# A nanobody against a cyanobacterial aspartyl protease

Let me begin with a tryptophan, the only one in our target, an aspartyl protease sequence from Cyanobacteriota. It sat in a loop, beside strands offering both hydrophobic side chains and exposed backbone.

Here is the target: MQGSLGENNELLFEIRLVTTDGIDFTIDAMLDTGFSGWLTLDIQDLDGLDVQYIGTQNMQLATGEEVEFNLYTGSIYFDRQEVNIIIHAALGIPQVLLGRQLLINRRLVVDISSSILTLGETTES

And here is the starting nanobody: QVQLQESGGGLVQAGGSLRLSCTASGRTDDILEMGWFRQAPGKEREFVATVDGDDGDTDYADSVKGRFTISRDNAKNTVYLQMNSLKPEDTAVYYCAALALDPDNPGSVNLYWGQGTQVTVSS

The predicted pose of the binder on its target:
């Protein structure tokens, strides 16, 4: 899977969000290796997505601030595969974040000097 | 690969109480959360309550806060819903649910459902 670097070297990967209407849409999500989950969204961006509310979770941000996230199950396409995930949603999320759960069994390669960002499968011997 | 069995539903007068139980079996080590949903006739299934398996955090729908209490017995893989001060509007089929990691598709989750137990609250 090929990623892209944002203007401030954000690590961007494309995802496709699954909707109730079957008219899915593609967005860039920023990889955050400090996030232990799958995906964060602004709660206002959930409209039209095929999701199921399943409760809340409090998480501490890097600033030390504790935020209550609403949790939803849903599906995305990531690396051309449909993945069932947990979406963390709160008000005022400025950017869609990808977390470490989407990196399981993957090799992340980041080379800022060469503008290389890839996510591949792990090599087994 | 998680199976859920509910019990405890029935008929009760308004203001009464019921306790629902749900026992998980199968691959229970991967369960992240357990909870309750309900569906009244002609309505969509709605969230009622959940309990997190790791830290025991609970969450409730606004319509049941202060009246319903969810709890979990990890040794028995069982979740309970204590329903007090029942109202006719609480009449529904109550479904147990478990959210679990998918051991066959790393990075994916599954939401498992029980068969449902009827709760009827008469006025």
């Amino acid at each position: 899977m090929q990623g892209s670097l944002g203007e401030n070297n954000e690590l961007l990967f494309e995802i496709r969000l699954v909707t109730t209407d079957g008219i899915d849409f593609t967005i860039d999500a920023m990889l955050d290796t400090g996030f232990s989950g799958w995906l964060t969204l602004d709660i206002q961006d959930l409209d039209g997505l095929d999701v199921q509310y399943i409760g809340t979770q409090n998480m501490q941000l890097a600033t030390g601030e504790e935020v209550e996230f609403n949790l939803y199950t849903g599906s995305i396409y990531f690396d051309r595969q449909e993945v069932n995930i947990i979406i963390h949603a709160a008000l005022g999320i400025p950017q869609v974040l990808l977390g470490r759960q989407l990196l399981i069994n993957r090799r992340l390669v980041v080379d800022i000097s060469s503008s290389i960002l890839t996510l591949g499968e792990t090599t087994e011997s | 690969q998680v199976q859920l069995q509910e019990s405890g539903g029935g008929l009760v007068q308004a203001g009464g109480s019921l306790r629902l139980s749900c026992t998980a079996s199968g691959r229970t080590d991967d369960i992240l959360e357990m909870g309750w949903f309900r569906q009244a006739p002609g309505k969509e299934r709605e969230f009622v309550a959940t309990v997190d398996g790791d830290d025991g955090d609970t969450d409730y729908a606004d319509s049941v806060k202060g009246r319903f209490t969810i709890s979990r017995d990890n040794a028995k893989n069982t979740v309970y819903l204590q329903m007090n001060s029942l109202k006719p509007e609480d009449t529904a089929v109550y479904y147990c649910a478990a959210l679990a990691l998918d051991p066959d598709n790393p990075g994916s989750v599954n939401l498992y459902w029980g068969q449902g137990t009827q709760v009827t609250v008469s006025s």

Every structure and binding effect I describe was computed rather than measured. Numbering runs sequentially along each chain, and "the template" means the best design so far.

At the start, the binder's CDR3 met that tryptophan, Trp38, and the target strand from Asn84 to Ile86. CDR2 and the framework covered the target from Gln52 to Thr56.

## Val109Trp

Should Val109Trp be adopted, the prediction ran, the target would be held far more weakly. This CDR3 valine had nestled against the target's Trp38, Asn84, Ile85 and Ile86, pairing backbones with Asn84. The mutant could not be placed reliably, perhaps because an indole was too bulky here.

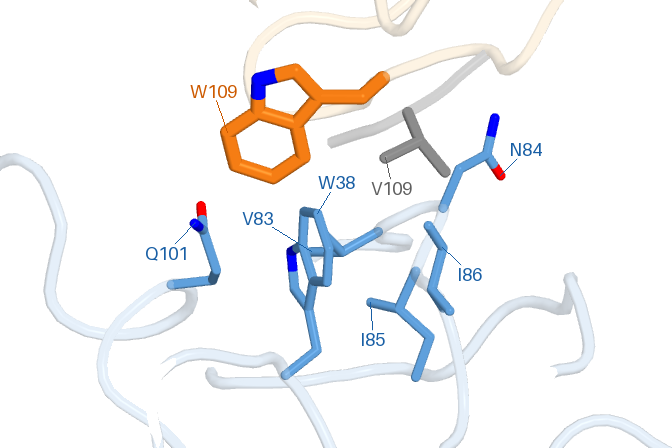
Here is Val109Trp, old side chain gray and new orange, with target residues including Trp38 and Asn84 in blue. Only one of the repeated predictions is pictured each time, with dashes for its possible hydrogen bonds; the discussion ignores those that don't recur across predictions.

## Gly107Trp, Ser108Trp and Val109Ala

With Gly107Trp, Ser108Trp and Val109Ala, the modelled interaction lost much of the template's strength. In CDR3, Gly107 had hydrogen-bonded to target Trp38, and Ser108 to the backbone of target Asn84. No trustworthy complex emerged, so we cannot separate added bulk from the loss of valine's packing.

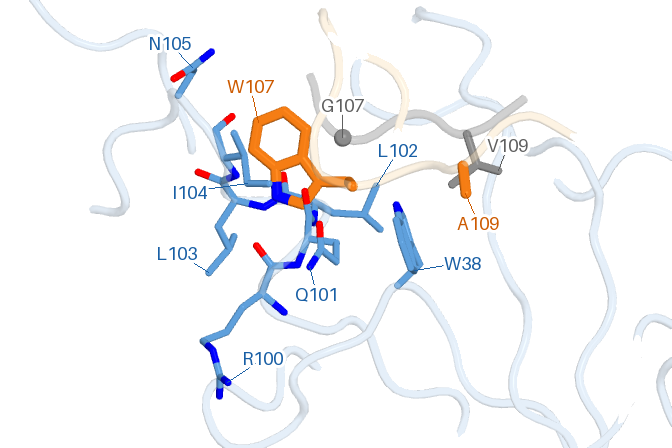
Gly107Trp and Val109Ala are laid onto the template's pose, near target Trp38, Gln101 and Ile104.

## Val109Leu

Swapping in Val109Leu left a far weaker predicted binder, with no dependable placement. Leucine is hydrophobic too, but branches farther from the backbone than valine, so I suspect shape mattered beside target Trp38.

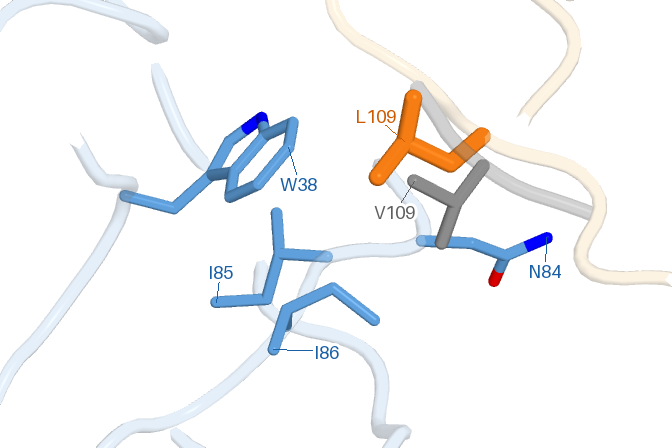
Val109Leu appears with target Trp38, Asn84, Ile85 and Ile86.

## Leu99Pro

The computed grip of the Leu99Pro mutant loosened sharply, and its position became uncertain. This CDR3 leucine had rested on target Ile54, Thr73 and Ile86. Proline may have both sacrificed that packing and distorted the loop.

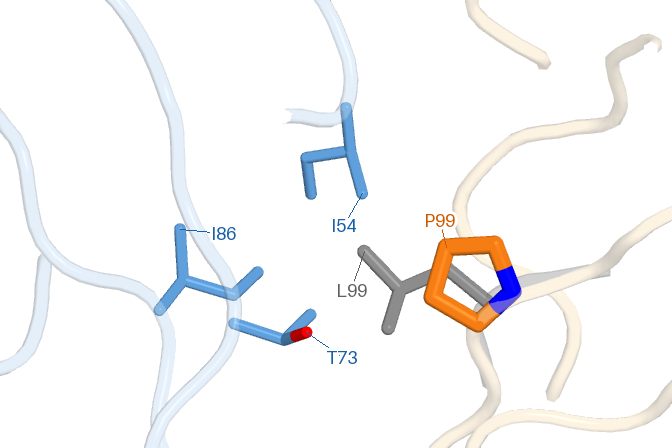
Leu99Pro is overlaid on the template's pose, beside target Ile54, Thr73 and Ile86.

## Leu111Asn

Applied to this binder, Leu111Asn was predicted to harm binding. The leucine, late in CDR3, had only grazed target Gln52 and Thr73, whereas asparagine hydrogen-bonded to Thr73. Possibly that bond did not repay the cost of stripping water from an amide.

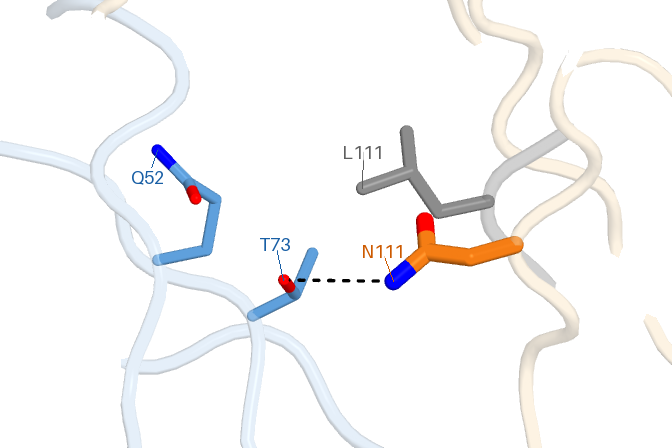
Leu111Asn is shown with target Gln52 and Thr73.

## Asp59Asn, Gly107Phe and Ser108Leu

Were Asp59Asn, Gly107Phe and Ser108Leu adopted, the predicted hold would be much weaker. Asp59, in CDR2, had hydrogen-bonded to target Tyr53 and lain against Gly55 and Thr56. With two hydrogen-bonding CDR3 residues also replaced and no convincing complex, no single mutation could be blamed.

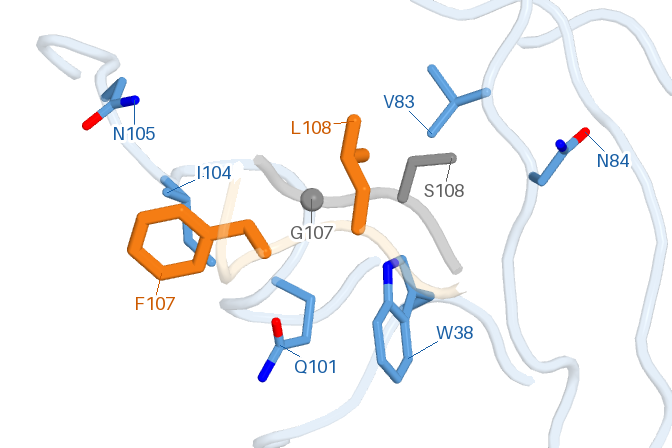
Gly107Phe and Ser108Leu are superimposed on the template's pose, near target Trp38, Asn84 and Gln101.

## Glu33Tyr

The modelled interaction of the Glu33Tyr mutant gained greatly over the template, until now the starting design. This CDR1 glutamate had merely brushed target Ile54, Thr56 and Leu71; tyrosine settled against Leu71. A ring probably suited that largely hydrophobic patch better than a charge. Binder Ser108 lost its bond to target Asn84, yet this became our template.

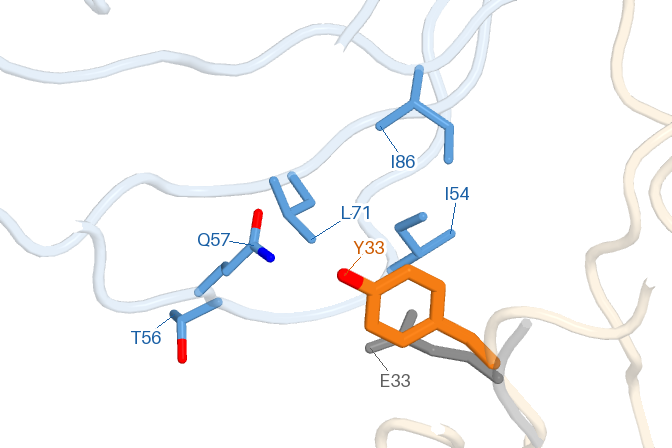
Glu33Tyr appears among target Ile54, Thr56, Leu71 and Ile86.

## Leu32Phe, Thr50Ile and Val109Leu

Introducing Leu32Phe, Thr50Ile and Val109Leu left a much poorer predicted binder. In CDR1, Phe32 leaned on target Trp38, which leucine had hardly reached, but binder Leu101 lost that contact. In CDR2, Ile50 still touched target Ile54 but lacked threonine's hydroxyl for bonding to its backbone. Binder Leu109, already unfavorable alone, kept its backbone bond to target Asn84 but stopped packing there.

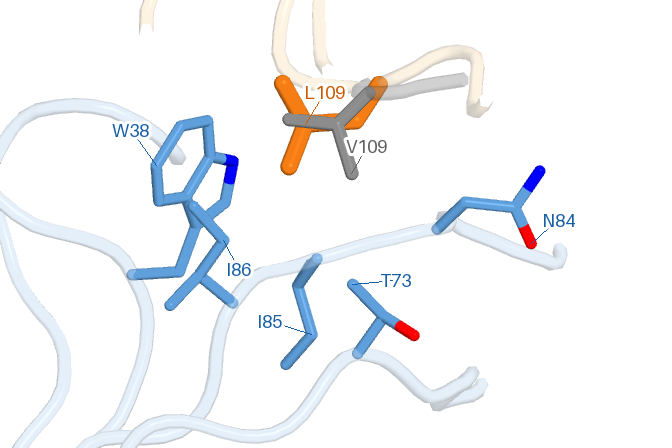
Val109Leu is drawn with target Trp38, Thr73 and Asn84 through Ile86.

## Val109Ile

With Val109Ile, the computed grip neither tightened nor loosened appreciably, so the template stayed. Isoleucine kept the backbone bond to target Asn84 and traded contact with target Ile86 for Thr73. Notice that it shares valine's beta branching, which may be why it was tolerated where leucine was not.

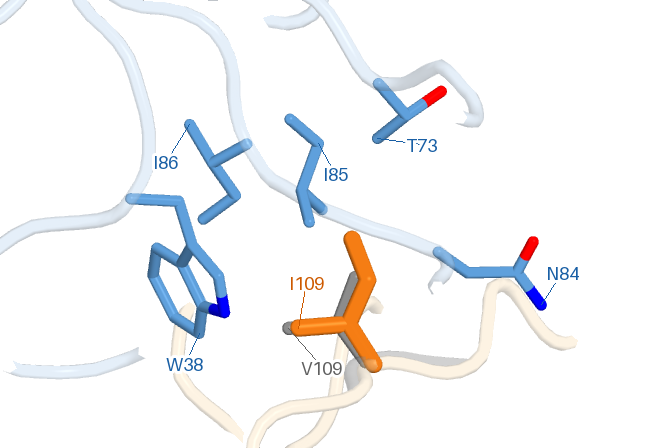
Val109Ile is shown beside target Trp38, Thr73, Asn84 and Ile86.

## Gly107Ala

Gly107Ala was predicted to benefit binding, and was carried forward. The backbone bond to target Trp38 survived. Elsewhere, binder Pro106 gained a backbone hydrogen bond to target Gln101, binder Ser108 regained its bond to target Asn84, and framework Phe47 met target Ile54 as binder Leu99 left it. The added methyl may have steadied the loop.

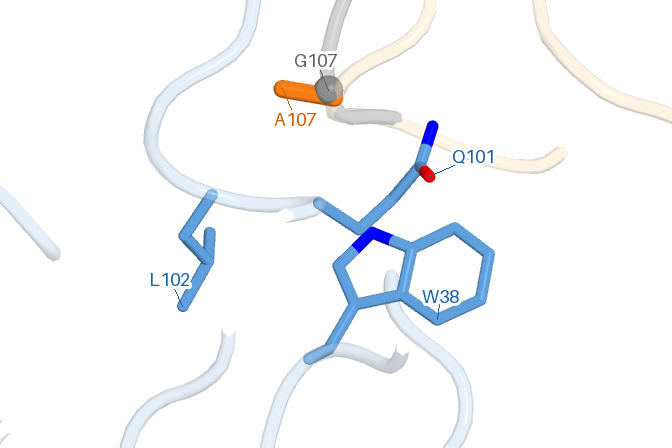
Gly107Ala appears with target Trp38, Gln101 and Leu102.

## Tyr33Phe

Should Tyr33Phe be adopted, the expected hold would be about as tight. Either ring lay against target Leu71, suggesting that the hydroxyl added little. The template kept tyrosine.

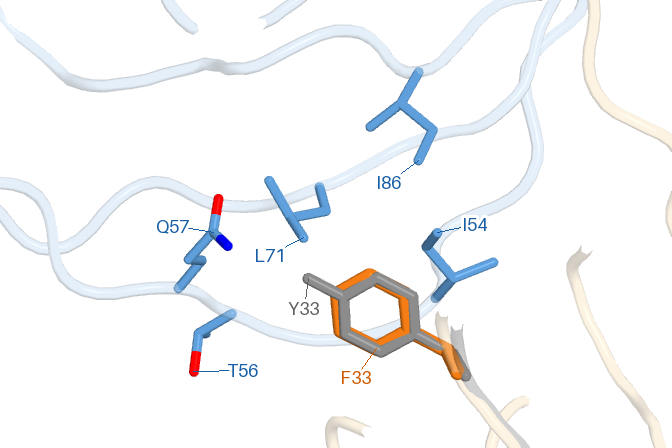
Tyr33Phe is drawn among target Ile54, Leu71 and Ile86.

## Val109Ile alongside Ala107

With Val109Ile on this newer template, the modelled interaction kept roughly the same strength. Again the side chain exchanged target Ile86 for Thr73 while the backbone pairing held, and again valine stayed.

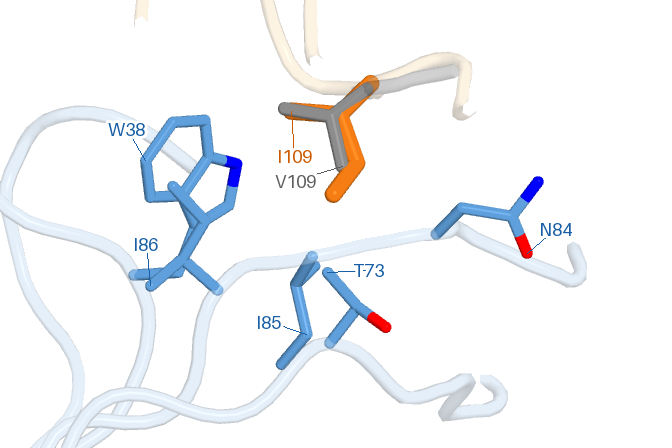
Val109Ile appears with target Trp38, Thr73 and Asn84 through Ile86.

## Gly53Trp, Leu99Ile and Val109Ile

Swapping in Gly53Trp, Leu99Ile and Val109Ile gave a stronger predicted binder, and all three entered the template. Binder residue 99 shifted from target Ile86 to Ile54 and Thr73, while binder Ile109 touched both Thr73 and Ile86. Binder Tyr33 also reached Ile86, and binder Asp59 traded a hydrogen bond with target Tyr53 for one with Thr56.

The two isoleucines may have filled this surface better together. Binder position 53, in CDR2, made no lasting contact before or after, but we cannot exclude an indirect contribution.

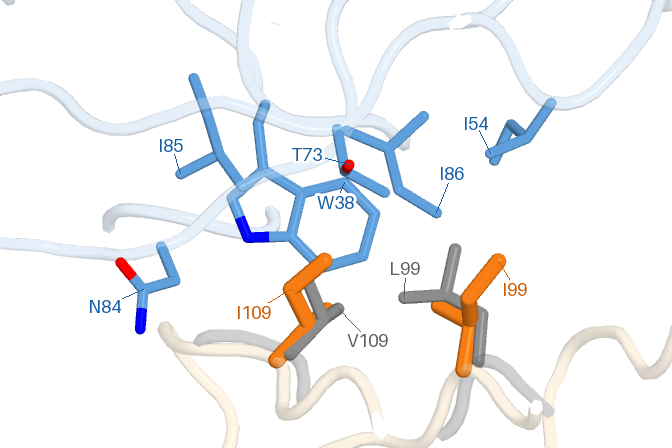
Val109Ile and Leu99Ile are shown with target Trp38, Ile54, Thr73 and Ile86.

## Tyr33Ile, Asp59Phe and Pro106Gly

With Tyr33Ile, Asp59Phe and Pro106Gly, the predicted grip loosened. Binder residue 33 gave up target Leu71 and Ile86 for Ile54. The new phenylalanine still covered target Gly55 and Thr56, but without aspartate's hydrogen bonds. The glycine kept proline's backbone bond to target Gln101 while losing contact with Ile104. Any of these losses could have mattered.

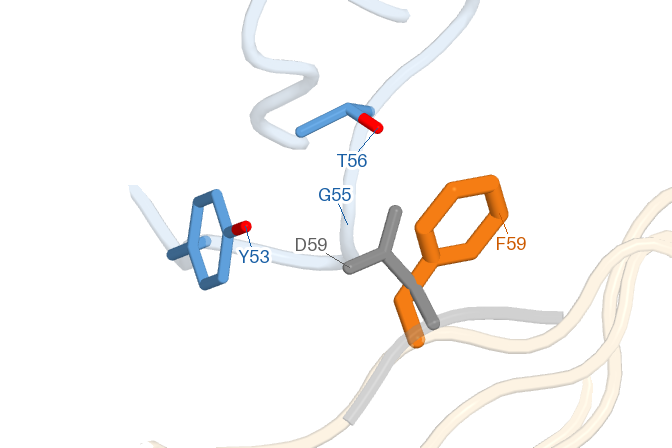
Asp59Phe appears beside target Tyr53, Gly55 and Thr56.

## Ile99Val

Applied to the template, Ile99Val was predicted to be roughly neutral, and was not kept. Valine retained target Ile54 and Thr73 and added Ile86, so a slightly smaller branched side chain apparently sufficed.

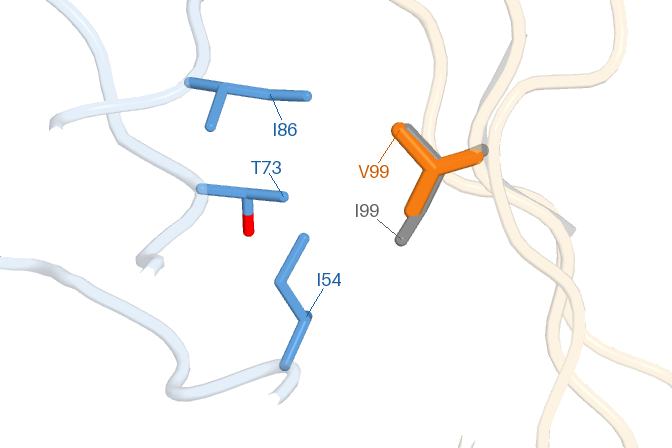
Ile99Val is drawn with target Ile54, Thr73 and Ile86.

## Leu32Trp, Asp59Gly and Leu101Ala

Were Leu32Trp, Asp59Gly and Leu101Ala adopted, the computed hold would be far weaker. Binder Trp32 gained packing against target Trp38, but trimming CDR3's Leu101 removed an existing contact there. Glycine abandoned aspartate's contacts with target Gly55 and Thr56, and binder Pro106 lost its bond to target Gln101. The new ring apparently could not compensate.

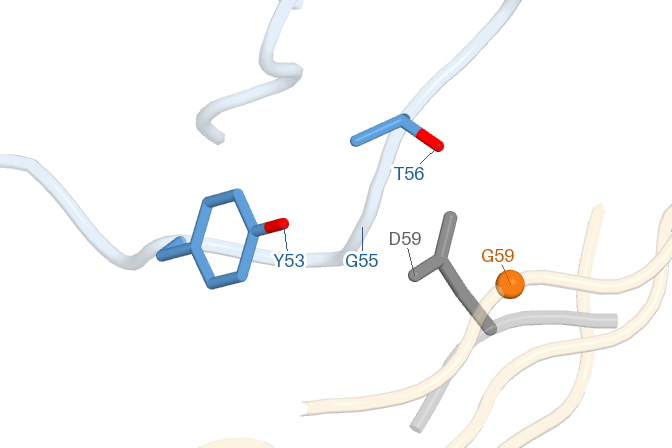
Asp59Gly is shown with target Tyr53, Gly55 and Thr56.

## Asp59Asn, Ile109Gly and Leu111Tyr

With Asp59Asn, Ile109Gly and Leu111Tyr, the modelled interaction lost a great deal of strength. Asparagine preserved aspartate's contacts. Tyrosine, replacing a barely engaged leucine, pressed on target Thr73 and Asn84 and hydrogen-bonded to the target backbone at Gly74 and Ile85. Binder Gly109 still paired with Asn84 but lost all of isoleucine's packing, the likeliest cause, although it was not tested alone.

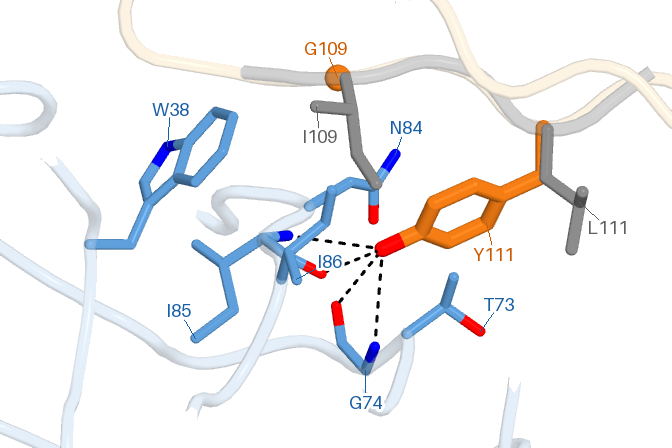
Ile109Gly and Leu111Tyr appear with target Trp38, Thr73, Gly74, Asn84 and Ile85.

## What this target wants

The best design carried Glu33Tyr, Gly53Trp, Leu99Ile, Gly107Ala and Val109Ile. It was predicted to bind far better than the start, with a confidently modelled interface.

Here is its sequence: QVQLQESGGGLVQAGGSLRLSCTASGRTDDILYMGWFRQAPGKEREFVATVDWDDGDTDYADSVKGRFTISRDNAKNTVYLQMNSLKPEDTAVYYCAAIALDPDNPASINLYWGQGTQVTVSS

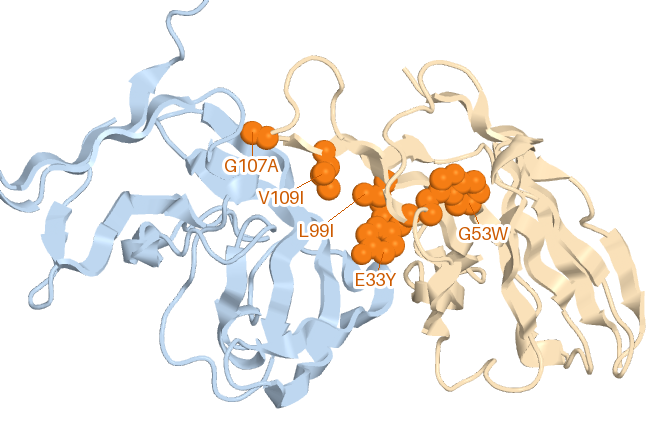
The whole complex shows the target in pale blue and the binder in pale orange, with side chains changed from the start as orange spheres.

So what should you take home? The predictions favor hydrophobic coverage of target Trp38, Ile54, Leu71 and Ile86. On the binder, that means tyrosine or phenylalanine at 33, valine or isoleucine at 109, and a branched aliphatic residue at 99. They also favor alanine at 107, within a CDR3 hydrogen-bonded to target Trp38, Asn84 and Gln101.

More tentatively, since these changed only in combinations, they favor keeping the binder's hydrogen-bonding Thr50 and Asp59, and its Leu101 and Pro106 for packing. Framework Phe37 and Phe47 covered target Gln52 through Gly55 but were never varied.

The predictions argue against leucine or tryptophan at binder position 109, proline at 99 and asparagine at 111, and less certainly against tiny residues at 109 or bulky ones at 107 and 108.